A nanobody against a BolA family transcriptional regulator

The surface that the binder covered was one face of a β-sheet, where exposed aromatic side chains lay among charged and polar ones, together with the nearby end of the chain. It belonged to a BolA family transcriptional regulator from unclassified Betaproteobacteria, and the binder was a 116-residue nanobody (VHH). All structures and binding effects described here came from computation, and none was measured.

Target sequence: MNKLIDEIEKKLRSNLNPTEFDIWDESDAHKGHAGATDGASHFFVRVVSSKFTNLNRVQRHKLVYGLLDGYIPKKIHALSIQAITPDESKL

Starting nanobody: EVQLVESGGGLVQAGGSLGLSCSASGLVSSIKGMGWYRQAPGKQREFVARITRGGVIRYADTVKGRFTISRDNAKNTVYLQMNSLKPEDTAVYYCSSLLPTYETYWGQGTLVTVSS

This is the structural model for those sequences.
Amino acid sequence: MNKLIDEIEKKLRSNLNPTEFDIWDESDAHKGHAGATDGASHFFVRVVSSKFTNLNRVQRHKLVYGLLDGYIPKKIHALSIQAITPDESKL
Amino acid sequence: EVQLVESGGGLVQAGGSLGLSCSASGLVSSIKGMGWYRQAPGKQREFVARITRGGVIRYADTVKGRFTISRDNAKNTVYLQMNSLKPEDTAVYYCSSLLPTYETYWGQGTLVTVSS
């Protein structure tokens, strides 16, 4: 589980060069009841990147999902994404 | 809507300690996580620490071993204990919260100044 998070983080950081990044497993990782450790994992990711400029929400999600090709759905069951630009993240 | 109020900032000498707190009010039952970011003058805001509703903690590498985040679930309050402070830790510290709608809410910021 922690190794998968590290792999996702490395992949997204290297391709999106984010100014802010966070990722965690949303409670579902400890549901053991849904199966062995990796088959039902839900992750949340926050990515602030200028690479999202001029992309709408659907395009941003497709970009992030595309970077994780090979992980979804096999290792990542679900991914909740906050994908915003630096200008959108300001107070 | 969530409102966040930070407190505890101030002036401290290098090597010293300071504790920050952040109280959340409003629609607090849906908060997925709370944390701290900081912004030094002329720099981009950077991640410091966060704790999820499930208690999972993450720290930035630059603060690991010196800062401790904790949460009082009953009070919807998050704390940041900062030890072994360095001048490089000087910044405005912002409390943050993440809602299920993927909105991030921010406090007003509290200034921490670490003098040499």
């Amino acid at each position: 589980m922690n190794k998968l998070i590290d792999e996702i983080e490395k992949k997204l950081r290297s391709n999106l060069n984010p100014t802010e990044f966070d990722i965690w497993d949303e409670s579902d990782a400890h549901k053991g009841h849904a199966g062995a450790t990796d088959g039902a994992s839900h992750f949340f990711v926050r990515v602030v990147s200028s690479k999202f400029t001029n992309l709408n929400r659907v395009q941003r999600h497709k970009l992030v999902y595309g970077l994780l090709d090979g992980y979804i759905p096999k290792k990542i069951h679900a991914l909740s994404i906050q994908a915003i630009t630096p200008d959108e993240s300001k107070l | 809507e969530v409102q966040l109020v930070e407190s505890g900032g101030g002036l401290v000498q290098a090597g010293g300690s300071l504790g920050l707190s952040c109280s959340a009010s409003g629609l607090v039952s849906s908060i997925k996580g709370m944390g701290w970011y900081r912004q030094a003058p002329g720099k981009q805001r950077e991640f410091v620490a966060r704790i999820t509703r499930g208690g999972v903690i993450r720290y930035a590498d630059t603060v690991k071993g010196r800062f401790t985040i904790s949460r009082d679930n009953a009070k919807n309050t998050v704390y940041l204990q900062m030890n072994s402070l360095k001048p490089e830790d000087t910044a405005v510290y912002y409390c943050s919260s993440l809602l299920p709608t993927y909105e991030t809410y921010w406090g007003q910021g509290t200034l921490v100044t670490v003098s040499s």

Residues were numbered sequentially along each chain, without an antibody numbering scheme. Every mutation was made in the binder, and each design was built on and compared with the baseline, meaning the best design up to that point.

Following p.Pro100Glu, the target was predicted to be bound worse than by the starting baseline. Pro100, in CDR3, had made no consistent contact with the target, and the variant could not be placed with confidence. Lost contacts therefore did not explain the result, though proline's rigid ring may have helped shape the loop.

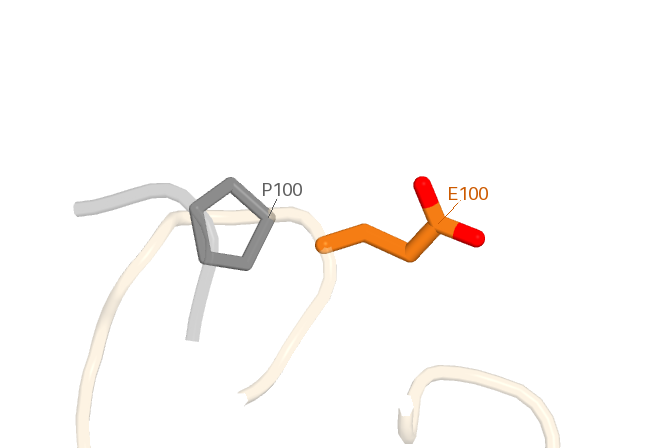
The p.Pro100Glu site, with no target residue near enough to draw; close-ups show the old side chain in gray, the new one in orange and target residues in blue. Throughout, dashed lines are the polar contacts of just the one model drawn; the text goes by what most predictions agree on, which may be fewer bonds.

Carrying p.Tyr102Arg, the binder formed a weaker predicted interaction than the baseline did. Tyr102 of CDR3 had rested against the target's Phe44, Ser80 and Gln82, hydrogen bonding to Ser80 and, through its backbone, to Gln82. No reliable complex emerged with arginine, whose flexible, charged chain was probably a poor substitute for a flat ring.

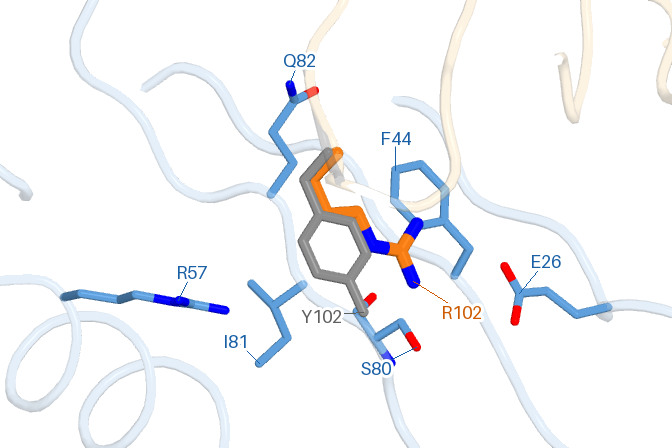
The p.Tyr102Arg variant overlaid on the baseline pose, near target residues including Phe44, Ser80 and Gln82.

The p.Arg58Tyr variant was expected to bind the target worse. In CDR2, Arg58 had formed salt bridges with the target's Glu9 and Asp22, despite lying near the like-charged Arg13. Neutral tyrosine could not form such ion pairs, which may be why its binding mode was uncertain.

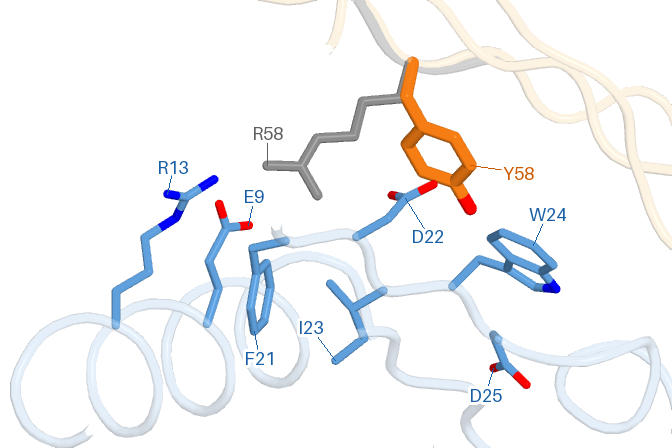
The p.Arg58Tyr variant overlaid on the baseline pose, with target Glu9, Arg13 and Asp22 among the residues drawn.

The computed effect of p.Arg58Met on binding was unfavorable, and no dependable placement was found. Methionine kept a long, flexible chain but dropped the charge. Together with the tyrosine result, this suggested that attraction to the target's acidic residues outweighed any repulsion from its Arg13.

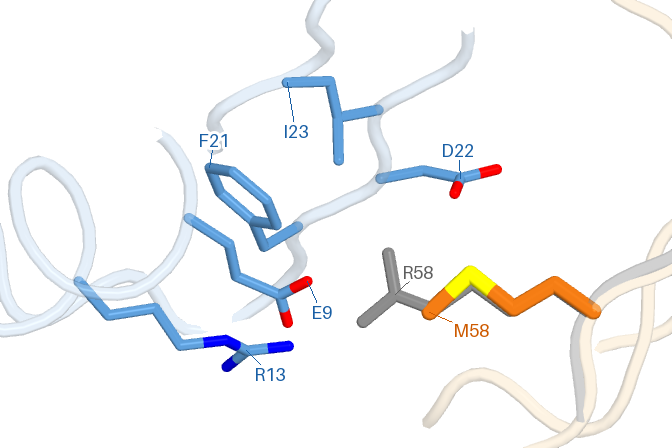
The p.Arg58Met variant overlaid on the baseline pose, near target Glu9, Arg13 and Asp22.

Following p.Leu98Phe, the target was predicted to be bound about as well as by the baseline. Leu98 in CDR3 had lain against the target's Trp24 and Phe44, and phenylalanine also reached Arg46. The binder shifted, gaining hydrogen bonds to target Glu20, Gln82 and Ser89. In exchange, its Arg50 lost packing on target Asp22 and a hydrogen bond to Ile23, and its Arg58 lost the salt bridge to Glu9. Gains and losses appeared to cancel, and the mutation was not kept.

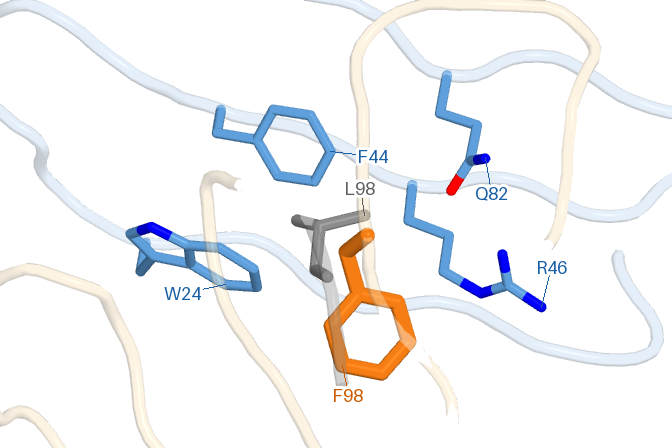
The p.Leu98Phe site with target Trp24, Phe44, Arg46 and Gln82.

Carrying p.Arg50Lys, the binder made a weaker modelled interaction than the baseline. Arg50 in CDR2 had packed against the target's Asp22 and Trp24, formed a salt bridge with Asp22 and hydrogen bonded to the Ile23 backbone. Lysine preserved the charge but gave no trustworthy complex, suggesting that arginine's flat, multi-donor guanidinium group mattered too.

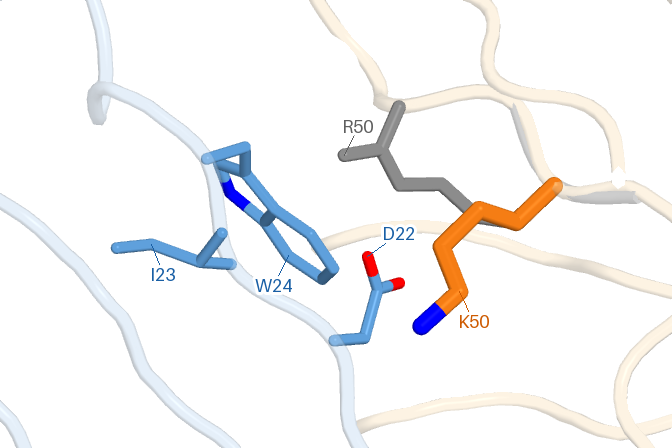
The p.Arg50Lys variant overlaid on the baseline pose, beside target Asp22, Ile23 and Trp24.

The p.Arg58Ile/p.Tyr102Ser/p.Thr104Trp variant was predicted to bind worse, and its position on the target was unresolved. It gave up the Arg58 charge, the Tyr102 ring and the CDR3 threonine that had hydrogen bonded to target Arg46 and Gln82. Any of these could have contributed.

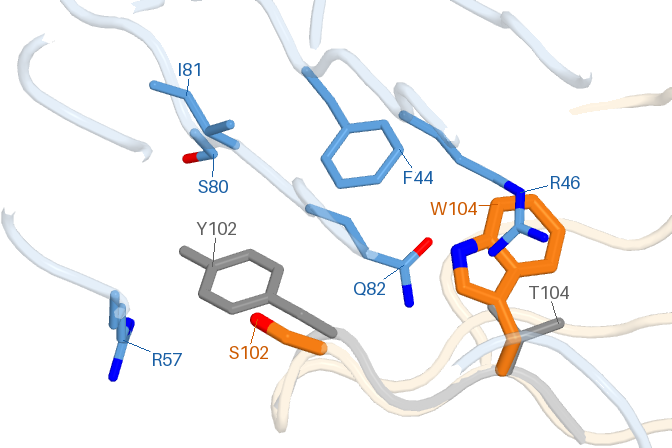
The p.Tyr102Ser/p.Thr104Trp sites overlaid on the baseline pose, near target Phe44, Arg46, Ser80 and Gln82.

The computed effect of p.Leu98Tyr on binding was favorable, and this design became the baseline. Tyrosine kept leucine's contacts with target Trp24 and Phe44 and extended to Asp22 and Arg46. As the binder shifted, its Pro100 settled on Phe44, and its Glu103 and Trp106 gained hydrogen bonds to Gln82 and Ser89. Its Lys32 and Arg58 lost their salt bridges to target Glu26 and Glu9, respectively, and Arg58 moved away from Arg13. Since phenylalanine had made little difference, the hydroxyl was the likely advantage, suiting an aromatic patch with a charged rim.

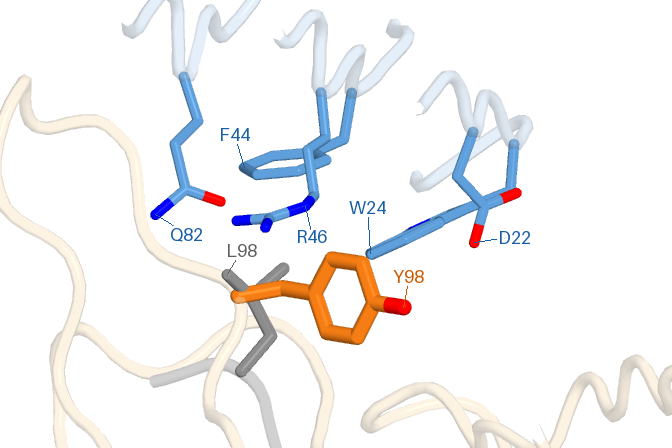
The p.Leu98Tyr site with target Asp22, Trp24, Phe44, Arg46 and Gln82.

Following p.Thr52Ser, the target was predicted to be bound better than by the baseline, so the mutation was carried forward alongside Tyr98. This CDR2 position touched the target's Trp24 both before and after, and the binder's Arg58 came near Arg13 again. The contacts did not explain the gain, although shedding a methyl group may have eased the fit against the tryptophan.

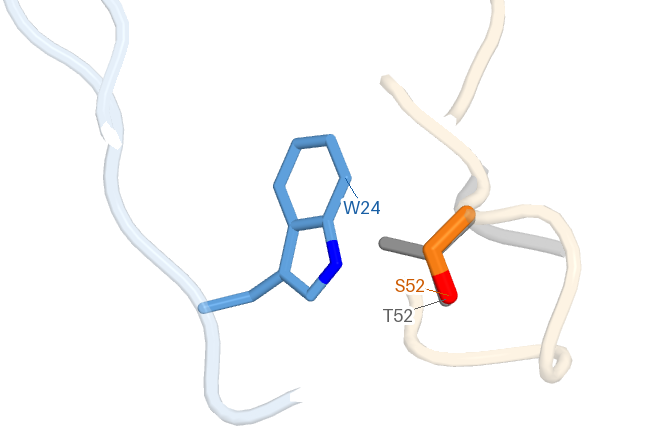
The p.Thr52Ser site beside target Trp24.

Carrying p.Tyr98Ile/p.Pro100Leu/p.Tyr102Trp, the binder formed a far weaker predicted interaction than the baseline. In that baseline, Tyr98 had hydrogen bonded to target Asp22 on top of its packing, Pro100 had lain on Phe44, and Tyr102 had moved to rest on Arg60. The variant had no well-defined placement. Losing Tyr98 was a plausible cause, but its share could not be separated from the others.

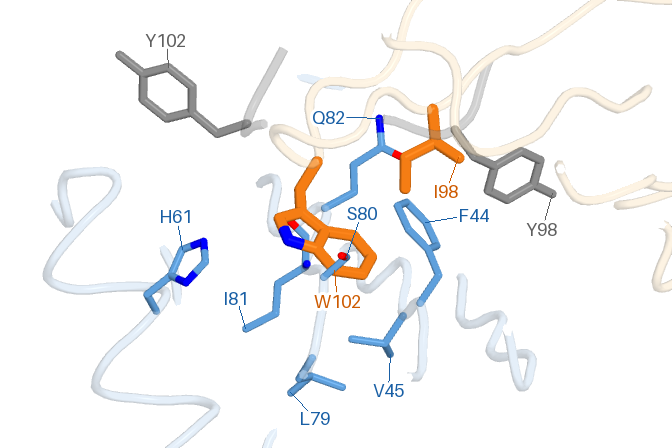
The p.Tyr98Ile/p.Tyr102Trp sites overlaid on the baseline pose, near target Phe44, His61, Ser80 and Gln82.

On this baseline, the p.Tyr102Arg variant was expected to bind far worse, and it could not be positioned reliably. It put a positive charge where a ring had packed against the target's Arg60. Repulsion was possible, but arginine had also fared poorly when this position had other neighbors, so loss of the tyrosine itself may have mattered.

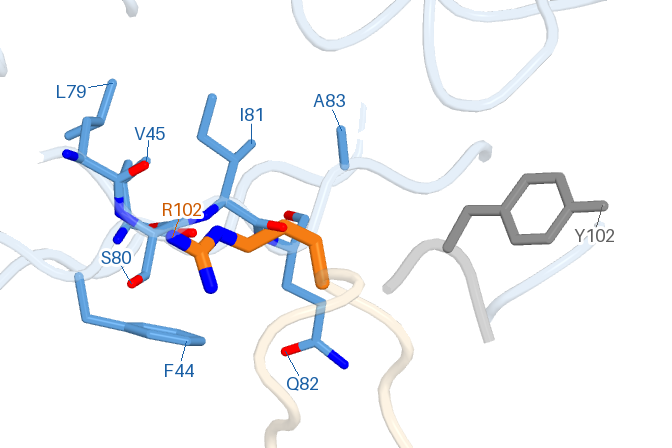
The p.Tyr102Arg variant overlaid on the updated baseline pose, near target Phe44, Ser80, Ile81 and Gln82.

The computed effect of p.Pro100Glu on the same baseline was strongly unfavorable, with no credible complex. Glutamate replaced a nonpolar ring that by then touched the target's Phe44. Because the mutation had been detrimental even without that contact, proline probably supported the loop's conformation as well.

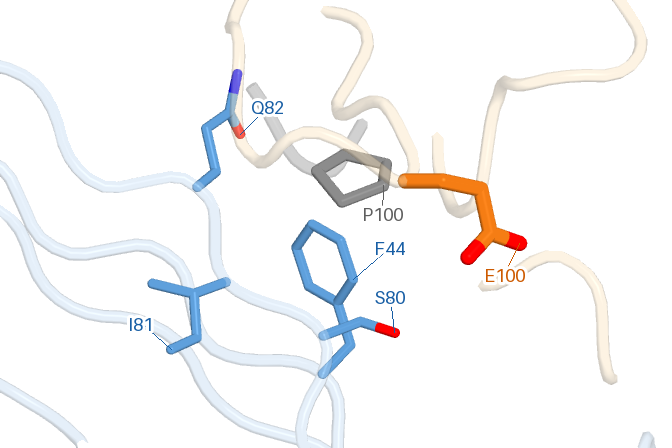
The p.Pro100Glu variant overlaid on the baseline pose, with target Phe44, Ser80, Ile81 and Gln82.

Following p.Arg50Tyr/p.Ser97Leu/p.Glu103Asp, the target was predicted to be bound far worse than by the baseline, in no settled arrangement. In CDR3, Ser97 had only grazed target Gln82, and Glu103 had bonded to it through the backbone. Removing Arg50, with its hold on Asp22, Ile23 and Trp24, was the likeliest cause given the lysine result, but it was not isolated here.

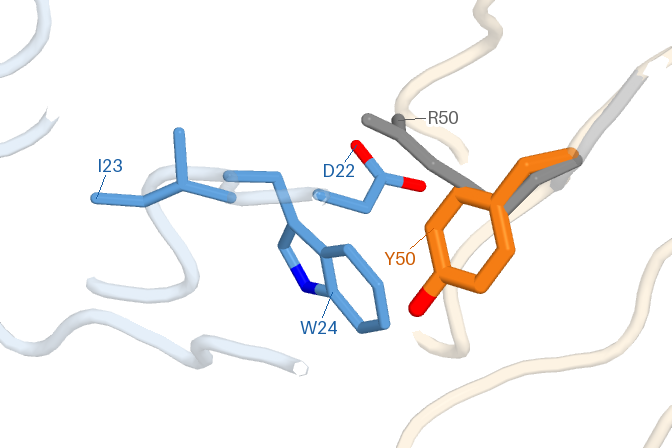
The p.Arg50Tyr site overlaid on the baseline pose, beside target Asp22, Ile23 and Trp24.

Carrying p.Leu99Tyr, the binder made a much weaker modelled interaction than the baseline. Leu99 in CDR3 had merely brushed the target's Phe44 and Gln82, so its contacts did little to explain why the variant's placement became uncertain. A bulkier ring may have disturbed the loop between Tyr98 and Pro100.

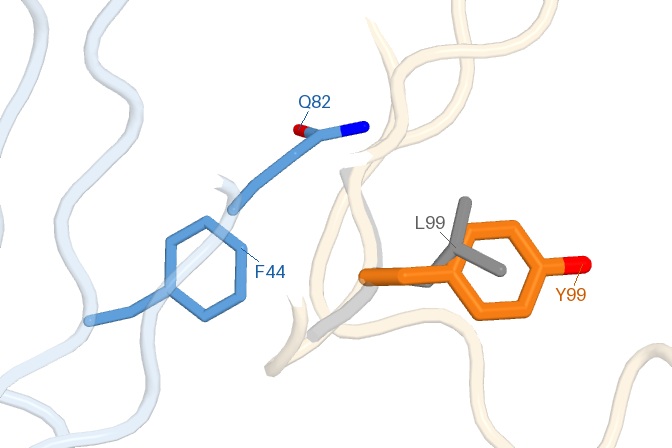
The p.Leu99Tyr variant overlaid on the baseline pose, near target Phe44 and Gln82.

The p.Pro100Asn/p.Thr101Ser/p.Tyr102Phe variant was predicted to bind far worse, and it yielded no convincing complex. It removed the proline on target Phe44, trimmed a threonine that lightly touched Arg57 and the stretch from Ile81 to Ile84, and took the hydroxyl off the ring on Arg60. The result fitted the earlier sensitivity of Pro100, though the other mutations could also have contributed.

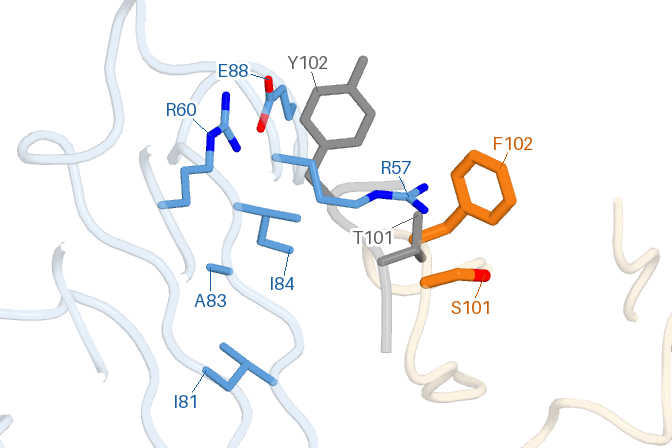
The p.Thr101Ser/p.Tyr102Phe sites overlaid on the baseline pose, near target Arg57, Arg60, Ile81 and Ile84.

The computed effect of p.Lys32His/p.Thr101Asp/p.Thr104Asp on binding was favorable, and all three mutations entered the baseline. In CDR1, His32 kept the contact that lysine had made with target Phe44, and it also packed against and hydrogen bonded to Glu26. Asp101 replaced threonine's glancing contacts with packing on target Arg57, a hydrogen bond to His61 and a backbone-to-backbone bond with Ile81. Thr104 had by then rested only on target Ser89, whereas Asp104 also hydrogen bonded to it, touched Ile84 and formed a salt bridge with Arg46.

Elsewhere, the binder's Arg45 and Arg50 gained packing on Ser89 and Asp22, while its Trp106 lost the bond to Ser89. The acidic side chains seemed to complement this basic part of the target, but no single mutation could be credited.

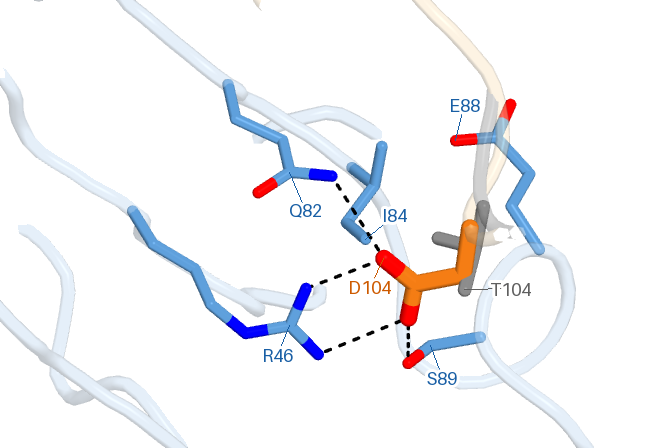
The p.Thr104Asp site with target Arg46, Gln82, Ile84, Glu88 and Ser89.

Following p.Val56Trp/p.Tyr98Val/p.Leu99Trp, the target was predicted to be bound far worse than by the baseline. In CDR2, Trp56 extended valine's contact with target Trp24 to Ile5 and Asp25. Val98 still touched Trp24 and Phe44 but no longer reached Arg46, and Trp99 stayed as marginal as leucine had been. The binder's Arg53 gained a salt bridge to target Glu26, but its His32 lost the hydrogen bond there, and its Arg50 came near the like-charged Arg46. The added bulk apparently did not make up for these changes, whose separate costs were unknown.

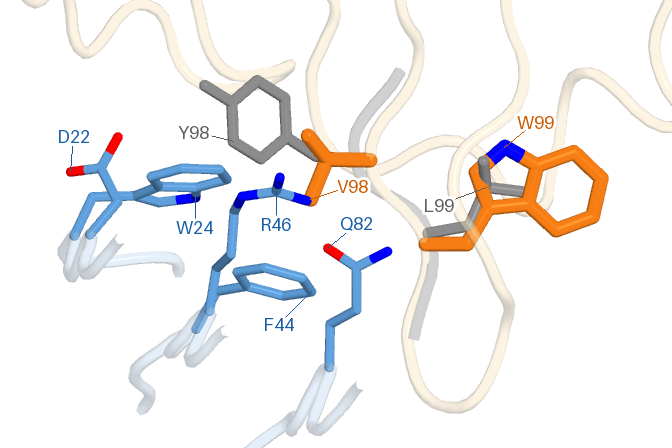
The p.Tyr98Val/p.Leu99Trp sites with target Asp22, Trp24, Phe44, Arg46 and Gln82.

Carrying p.Tyr98Arg, the binder formed a far weaker predicted interaction than the baseline, with no reliable binding mode. Tyr98 had covered target Trp24, Phe44 and Arg46. Arginine removed the ring and probably brought positive charge too near Arg46, a problem that the uncharged leucine, phenylalanine and tyrosine had avoided.

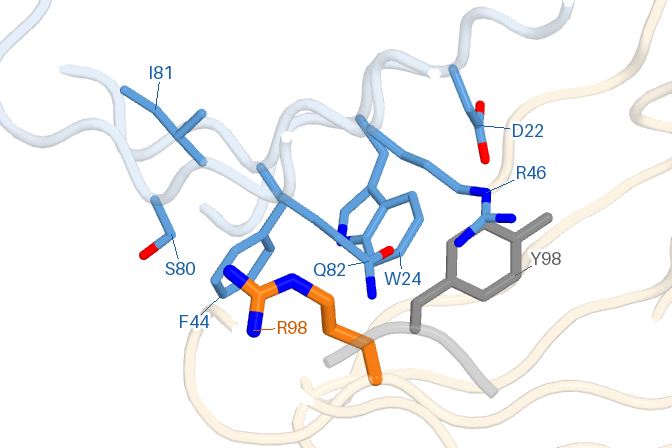
The p.Tyr98Arg variant overlaid on the baseline pose, near target Asp22, Trp24, Phe44 and Arg46.

The p.Ser52Asn variant was expected to bind worse. Asparagine still touched the target's Trp24, but the binder's Val56 lost contact with that ring and its Arg50 lost packing on Asp22. With serine ahead of both threonine and asparagine, the position seemed to prefer a small side chain that let CDR2 sit close.

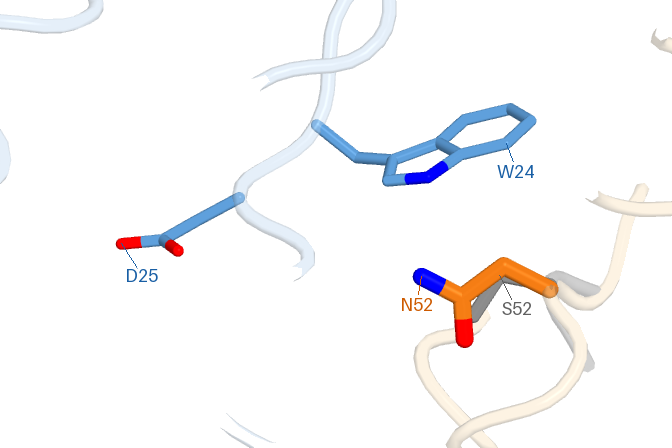
The p.Ser52Asn site with target Trp24 and Asp25.

The best design overall was p.Lys32His/p.Thr52Ser/p.Leu98Tyr/p.Thr101Asp/p.Thr104Asp. It was predicted to bind far better than the starting nanobody, and its interface was modelled with confidence.

Final sequence: EVQLVESGGGLVQAGGSLGLSCSASGLVSSIHGMGWYRQAPGKQREFVARISRGGVIRYADTVKGRFTISRDNAKNTVYLQMNSLKPEDTAVYYCSSYLPDYEDYWGQGTLVTVSS

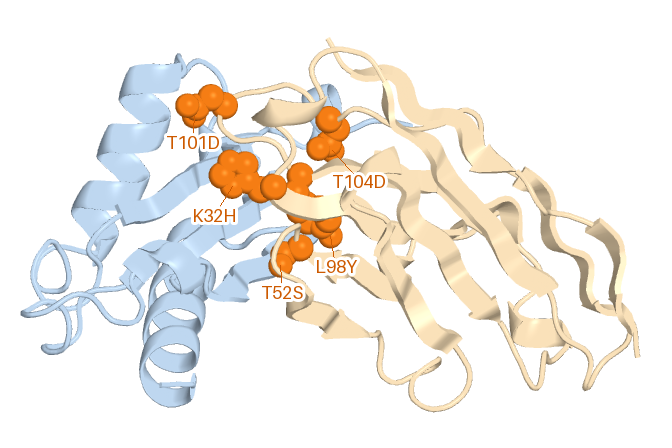
The final complex, with the target in pale blue, the binder in pale orange and the side chains that differ from the start as orange spheres.

The predictions favored a binder that covered the target's Trp24 and Phe44 and matched the charges around them. At the center, they preferred tyrosine at binder position 98 and a small serine at 52, with Val56 and Pro100 completing the packing. Facing the target's Asp22, they favored arginine at binder positions 50 and 58. Aspartates at 101 and 104, facing target Arg57, His61 and Arg46, were favored as a set with His32 beside target Glu26. The framework's Tyr37, Arg45, Tyr94 and Trp106 covered target Glu20, Ser89 and Leu91, but were never varied.

The predictions argued against neutral residues at binder position 58, even the conservative lysine at 50, arginine at 98 or 102, and extra bulk at 52 or 99. They also favored keeping Pro100 and Leu99, both of which were costly to replace even when they made little or no contact with the target.